Scientist: The target is the transcriptional regulator MraZ from Bacteroidota.

Target sequence: MIRFSAKHSALIDDKGRVVLPSSLKKAMGELADLPLVIEKDIYKPCLNIFPEKYWNQRLELIERQLNQFDEEDDDLLADIYENYTTVTMAPNGRINIPADFMEYAGISREVVFIGKGKSIRMWDEAQYNTAREGRKPLREMFRERLGNNPENSEG

Starting minibinder: SEEEEIREGVLELARRIVSSPPDEDTEVEYTLSSGGTIEATFIAEDRSVQVFHDNVDMSITKVRDILKNYLVEKGVVDPNAQ

Folding the sequences together gives this model.
Amino acid sequence: MIRFSAKHSALIDDKGRVVLPSSLKKAMGELADLPLVIEKDIYKPCLNIFPEKYWNQRLELIERQLNQFDEEDDDLLADIYENYTTVTMAPNGRINIPADFMEYAGISREVVFIGKGKSIRMWDEAQYNTAREGRKPLREMFRERLGNNPENSEG
Amino acid sequence: SEEEEIREGVLELARRIVSSPPDEDTEVEYTLSSGGTIEATFIAEDRSVQVFHDNVDMSITKVRDILKNYLVEKGVVDPNAQ
């Protein structure tokens, strides 16, 4: 099972062409030769990149929770499909980020790739740095989100 | 100095690229004494270079400029490539 990790600063050109850091490409193994999905993140001004296999698994789980006979769920499903696109990575790791995805994420030149388990998050570097300045220290977040959960409070 | 170490690491990556076949893509990496990493990929198709780093106290743009300037001077990278 692939788990993407770590941070890399990189550059994207004005046509949306960027090369994926080699360590992240290598972590994909055989999945690197198969399509990738680029998704607009629903919470933050950034992009998520998935091997298509992992994306399809995630999408299947979401679809099973939606009622196609409910108009709001049907609208949500349509929005989900509009919110991502499929790209192919060249052997050298180059991918093309569509212009509307770059605009959504506010990406100009300097970018950051963040490995995040089954996906890679891609940010404009300035926005990434601004977002991090507003985050609580890691120790405090662990305590708040995991330390107060009775199932995680074993001594 | 740390800046001097970073510059020397970037130039070492450049020398490895110069020593590689010009018609093939090349991936190189360097680890600083701090544990920070610098990576570069030469893309033969358009004679360009892409850089990456983590935990390096120098902007990615400056790292790329140092590397690109050297490679352009050696005739490996297209000066107009981004």

All structures and binding outcomes here are computed predictions, not measurements.

What does the first step, p.Glu27Pro with p.Asp46Glu, do to the binder?

Colleague: Glu27 starts with a salt bridge to target Lys25, and Asp46 with one to target Arg94. The predicted effect is negative. Glu46 keeps its bridge, but Pro27 makes no lasting contact. Proline also suits strands poorly, so it is the likelier cause, though the pair cannot be separated.

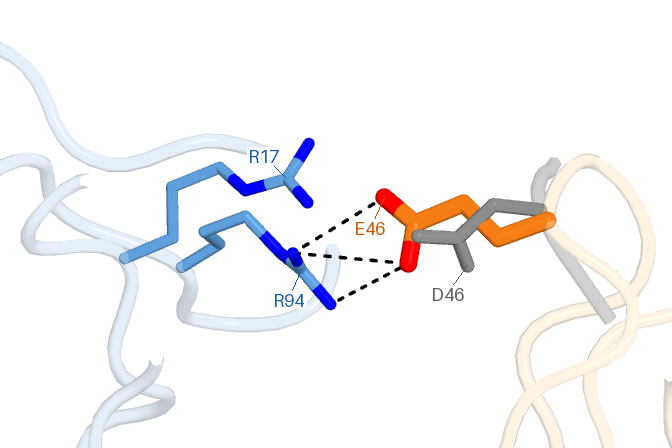
Binder p.Asp46Glu near target Arg17 and Arg94, with the old side chain gray, the new orange and target residues blue. These views use one predicted model apiece and draw its polar contacts as dashes; the text follows the consensus of the predictions, so the two can differ.

Scientist: What about p.Glu39Met with p.Asp46Asn?

Colleague: Glu39, on the binder's second strand, hydrogen-bonds to the side chain and backbone of target Ser22, while loop residue Asp46 pairs with target Arg94. The modelled interface deteriorates sharply, and the binder cannot be placed reliably. Removing both carboxylates may cost it polar anchors.

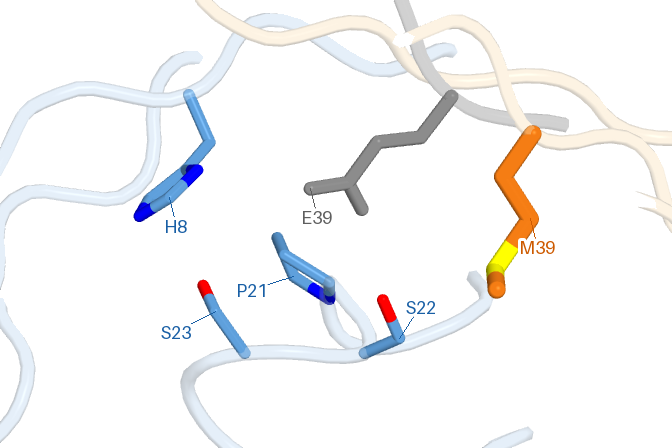
Binder p.Glu39Met near target His8, Pro21, Ser22 and Ser23.

Scientist: And reversing charges, with p.Glu39Lys and p.Arg64Glu?

Colleague: Glu39 bonds to target Ser22; Arg64, on the binder's second helix, rests against target Leu11, near the similarly charged Arg109. This is a large predicted loss, with no dependable binding arrangement. Lysine cannot accept glutamate's hydrogen bonds, but either replacement could be responsible.

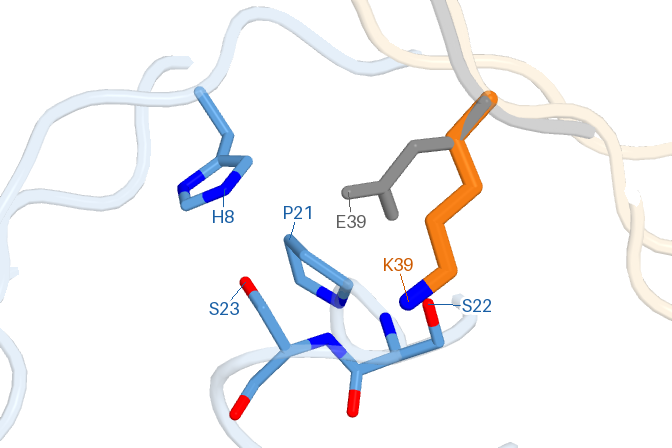
Binder p.Glu39Lys, overlaid on the earlier design's pose, near target Pro21 and Ser22.

Scientist: What does p.Ile60Arg do alone?

Colleague: Ile60, on that same helix, nestles against target Ser9, Ala10, Leu11 and Glu110. The predicted effect is strongly negative, and the binder's placement becomes uncertain. A long, charged side chain probably fits this snug site badly, even with a glutamate nearby.

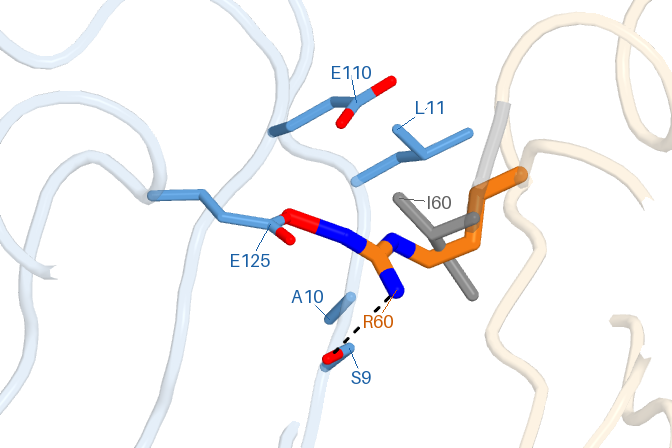
Binder p.Ile60Arg near target Ser9, Ala10, Leu11 and Glu110.

Scientist: How about p.Ile43Val with p.Ile60Ser?

Colleague: Ile43, on the second strand, lies against target Asn92 and Arg94, and Ile60 covers the patch around target Leu11. A large predicted loss follows, leaving no trustworthy contacts to read. Both replacements remove nonpolar surface, which plausibly weakens packing.

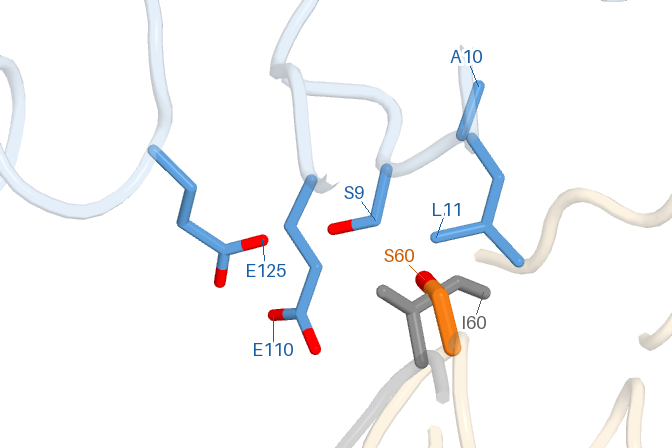
Binder p.Ile60Ser near target Ser9, Ala10, Leu11 and Glu110.

Scientist: The next step combines p.Phe52Tyr and p.His53Leu on the third strand.

Colleague: Phe52 touches target Ala10, Val19, Leu20 and Pro21, and His53 bonds backbone to backbone with target Ser9. The modelled interface deteriorates severely, and no convincing arrangement emerges. Leucine could in principle keep a backbone bond, so the original contacts offer no clear explanation.

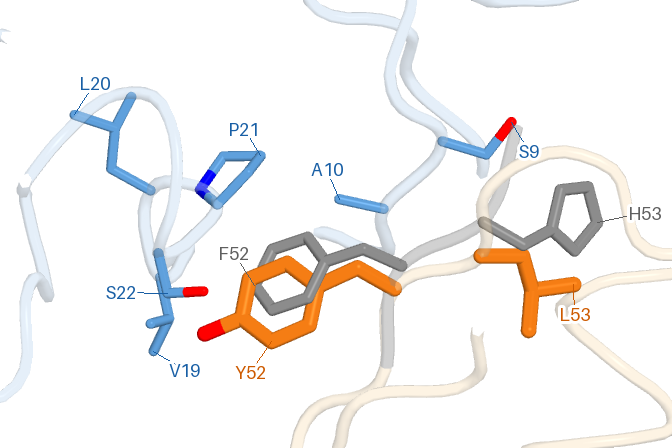
Binder p.Phe52Tyr and p.His53Leu near target Ser9, Ala10, Val19 and Pro21.

Scientist: What happens with p.Ile43Phe?

Colleague: Ile43 contacts target Asn92 and Arg94. The predicted effect is neutral. The ring additionally reaches target Val19, binder Gln50 gains hydrogen bonds to target Leu11 and Arg94, and binder Phe52 meets target Ser22. However, the salt bridge to target Lys25 disappears, perhaps offsetting these additions. The starting design remains the template, the best so far on which each step builds.

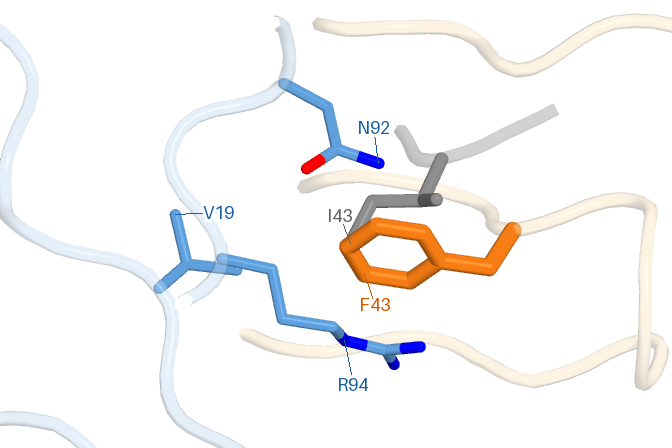
Binder p.Ile43Phe near target Val19, Asn92 and Arg94.

Scientist: And p.Phe52Tyr paired with p.Arg64Lys?

Colleague: Phe52 sits on the patch around target Val19, and Arg64 on target Leu11. The prediction is essentially unchanged. Tyr52 keeps most of the packing and hydrogen-bonds to the backbone of target Val19, while Lys64 still touches Leu11. Since tyrosine is tolerated here, its earlier loss probably involves p.His53Leu, alone or in combination.

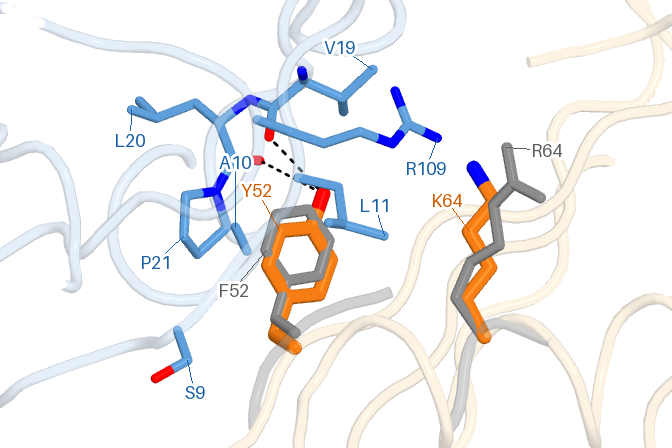
Binder p.Phe52Tyr and p.Arg64Lys near target Leu11, Val19, Pro21 and Arg109.

Scientist: What about p.Ile60Ala?

Colleague: Isoleucine spans target Ser9, Ala10, Leu11 and Glu110. The result is a predicted loss. Alanine reaches only Ser9 and Leu11 of that group, although binder Phe52 picks up target Ser22. Together with the arginine and serine variants, this suggests the position needs nonpolar bulk.

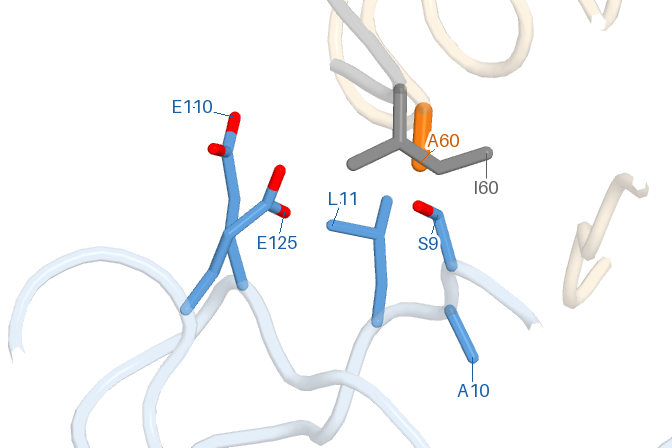
Binder p.Ile60Ala near target Ser9, Ala10, Leu11 and Glu110.

Scientist: How does p.Glu39Asp fare?

Colleague: Glu39 hydrogen-bonds to target Ser22. The modelled interface holds about level, so the template stays. The shorter aspartate only grazes that serine, implying that those bonds are dispensable. Negative charge may matter more, though the earlier replacements here both came with another change.

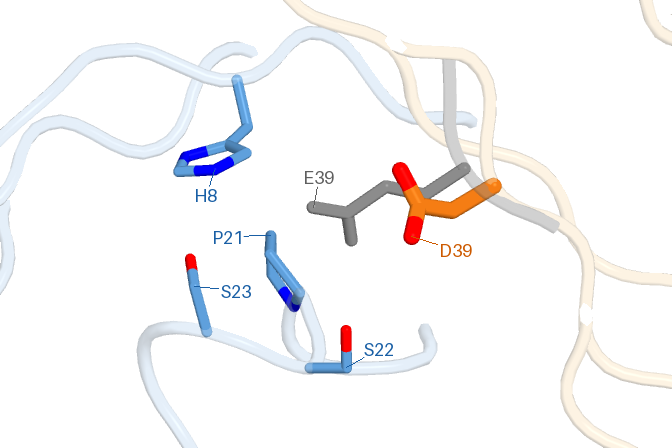
Binder p.Glu39Asp near target His8, Pro21, Ser22 and Ser23.

Scientist: What if p.Ile43Phe comes with p.Asp54Glu?

Colleague: Ile43 meets target Asn92 and Arg94; Asp54, on the third strand, leans on target Lys7. The modelled interface improves, and this becomes the template. Glu54 now lies against target His8, and Phe43 adds target Val19. Binder Gln50 again bonds to target Arg94, and the bridge to target Lys25 again goes. Phe43 alone is neutral, so glutamate's longer reach seems to make the difference, possibly in cooperation with the ring.

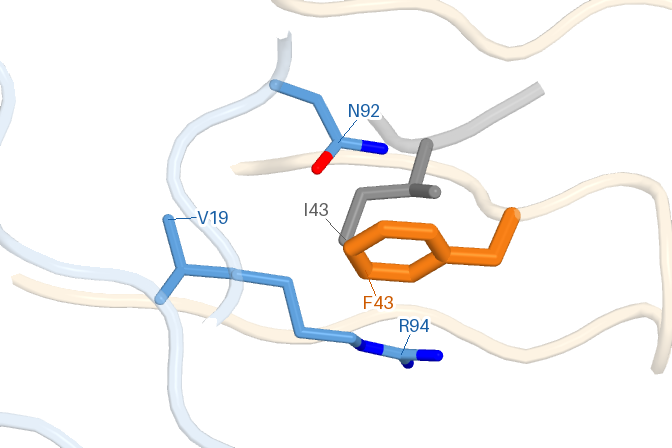
Binder p.Ile43Phe near target Val19, Asn92 and Arg94.

Scientist: On that template, what do p.Arg64His and p.Asn69Ala do?

Colleague: Arg64 touches target Leu11 near Arg109, whereas Asn69, on the same binder helix, has no persistent target contact. The predicted effect is positive, and both carry forward. His64 retains Leu11, and Ala69 stays out of contact. Binder Val51 now packs against target Leu11 and pairs with its backbone, and binder Gln82 reaches target Arg109. Reduced charge repulsion may let the strands settle together, but neither replacement is tested alone.

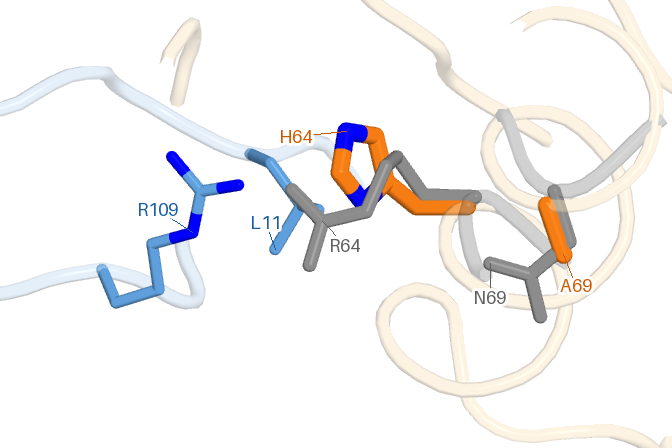
Binder p.Arg64His and p.Asn69Ala, shown with target Leu11 and Arg109.

Scientist: What follows from p.Gln50Arg?

Colleague: Gln50, on the third strand, touches target Val19 and hydrogen-bonds to target Arg94 and the backbone of Arg17. The predicted loss is large. Arg50 keeps the Val19 contact and forms a salt bridge with target Asp13, but glutamine's hydrogen bonds vanish, as do the backbone pairing with target Leu11 and the contact with target Arg109. A new salt bridge apparently cannot repay that disruption.

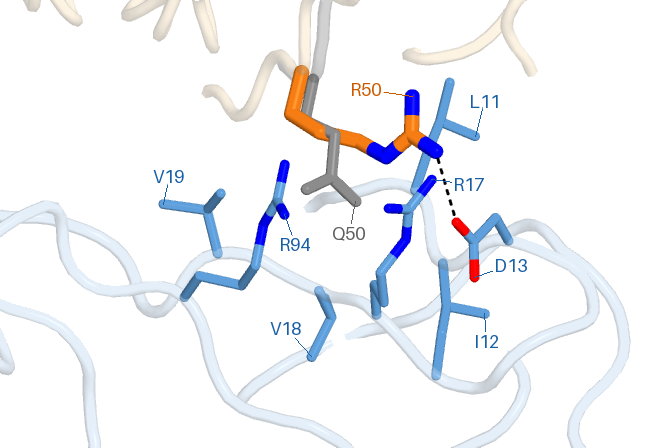
Binder p.Gln50Arg near target Asp13, Arg17, Val19 and Arg94.

Scientist: And p.Pro22Ala?

Colleague: Pro22 lies in a binder loop without stable target contact. The predicted effect is negligible, and the template stands. Alanine makes no lasting contact either. Binder Val51 loses its backbone bond to target Leu11, which local contacts do not explain.

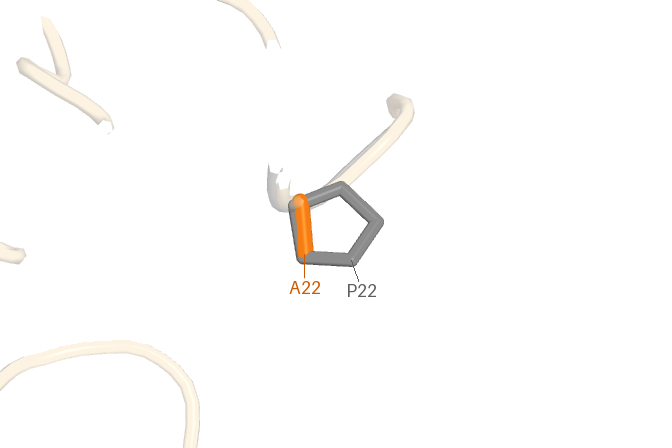
Binder p.Pro22Ala, with no target residue close enough to draw.

Scientist: What about p.Phe52Gln?

Colleague: In this template, Phe52 touches target Ala10, Val19, Pro21 and Ser22. The step brings a predicted gain and sets the new template. Gln52 keeps all but Ser22, which binder Glu39 now packs against, bonding to its backbone. Binder Gln82 loses its packing against target Arg109. The slimmer, polar glutamine may leave Glu39 room to approach.

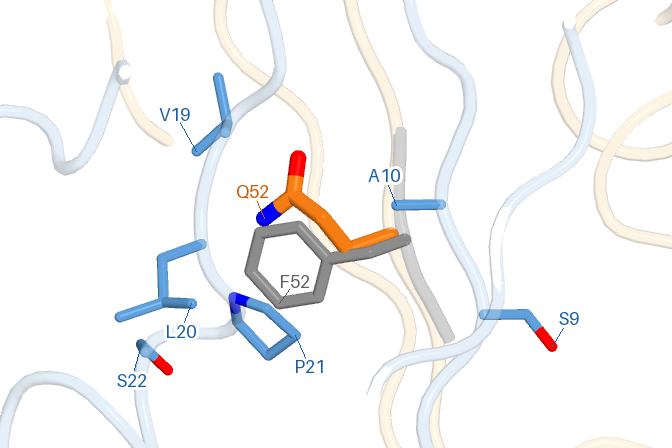
Binder p.Phe52Gln near target Ala10, Val19, Pro21 and Ser22.

Scientist: How does p.Gln50Glu compare?

Colleague: Gln50 still links target Arg17, Val19 and Arg94. Here the modelled interface deteriorates. Glu50 forms a salt bridge with target Arg94 and bonds to the Val19 backbone, but sits near the target's negative Asp13, and binder Val51 loses hold of target Leu11. Both charges fare worse at this position, suggesting that a neutral amide suits a site flanked by opposite charges.

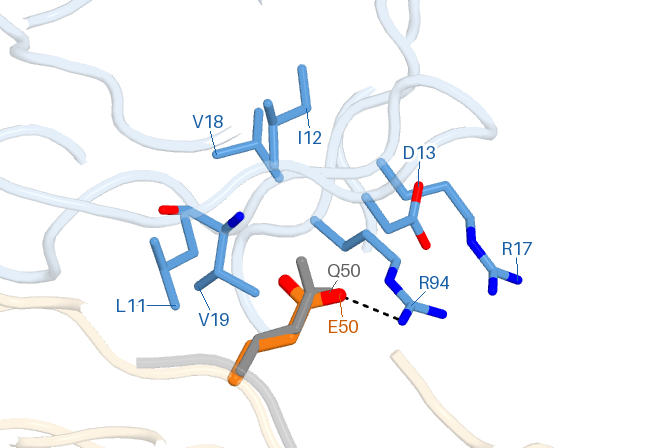
Binder p.Gln50Glu near target Leu11, Asp13, Val19 and Arg94.

Scientist: What does p.Glu54Gln do?

Colleague: Glu54 rests against target His8 and hydrogen-bonds to it. The prediction barely moves, so glutamate stays. Gln54 keeps the packing without the bond, and binder Thr41 gains contact with target Asn92. Reach seems more important here than charge.

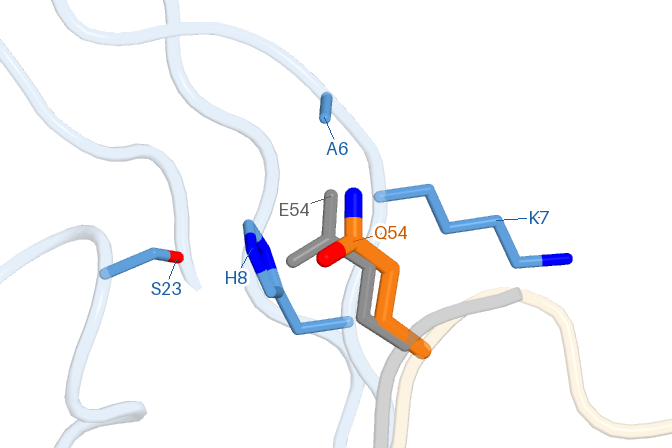
Binder p.Glu54Gln near target Lys7 and His8.

Scientist: And p.Asp46Asn with p.Glu54Met?

Colleague: Asp46 now forms a salt bridge with target Arg17, while Glu54 contacts target His8. There is no clear predicted gain or loss, and neither is kept. Asn46 only brushes Arg17, Met54 lies against His8, and binder Gln82 regains packing on target Arg109. The bridge looks dispensable, which tentatively points to p.Glu39Met in the earlier loss involving Asn46.

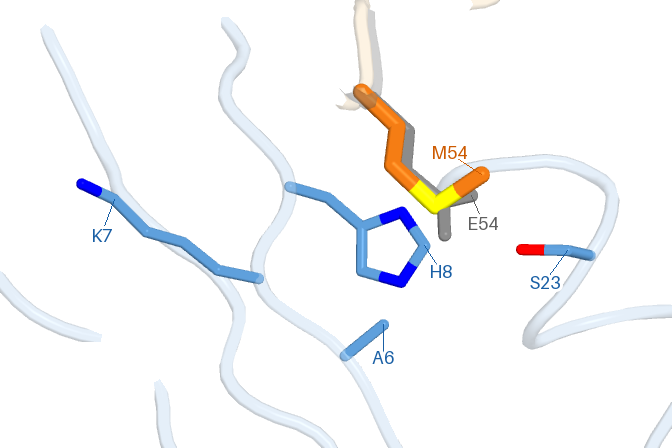
Binder p.Glu54Met near target Lys7 and His8.

Scientist: Which design is best overall?

Colleague: The template carrying p.Ile43Phe, p.Phe52Gln, p.Asp54Glu, p.Arg64His and p.Asn69Ala. It shows a large predicted gain over the start, with a confidently modelled interface.

Final sequence: SEEEEIREGVLELARRIVSSPPDEDTEVEYTLSSGGTIEATFFAEDRSVQVQHENVDMSITKVHDILKAYLVEKGVVDPNAQ

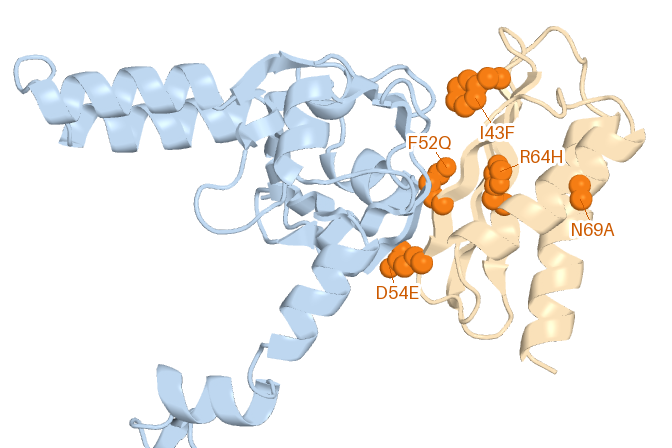
The final complex, with target pale blue, binder pale orange and side chains differing from the start as orange spheres.

Scientist: So what does this target want from a binder?

Colleague: The predictions favor a strand whose backbone pairs with target Ser9 and Leu11, through binder His53 and Val51, backed by bulky, nonpolar Ile60. They favor neutral Gln50 for hydrogen bonding to target Arg17 and Arg94, with binder Phe43 packing nearby.

On the binder, glutamine does better than phenylalanine at position 52, and position 54 suits a side chain long enough to reach target His8, charged or not. An acidic residue is the safest choice at 39. Largely uncharged His64 is favored near target Arg109, at least alongside binder Ala69.

The predictions argue against shrinking or charging position 60 and against either charge at 50. Less certainly, because they come in pairs with other replacements, they disfavor proline at 27, leucine at 53, and methionine or lysine at 39. An added salt bridge is not expected to help if it costs the backbone pairing.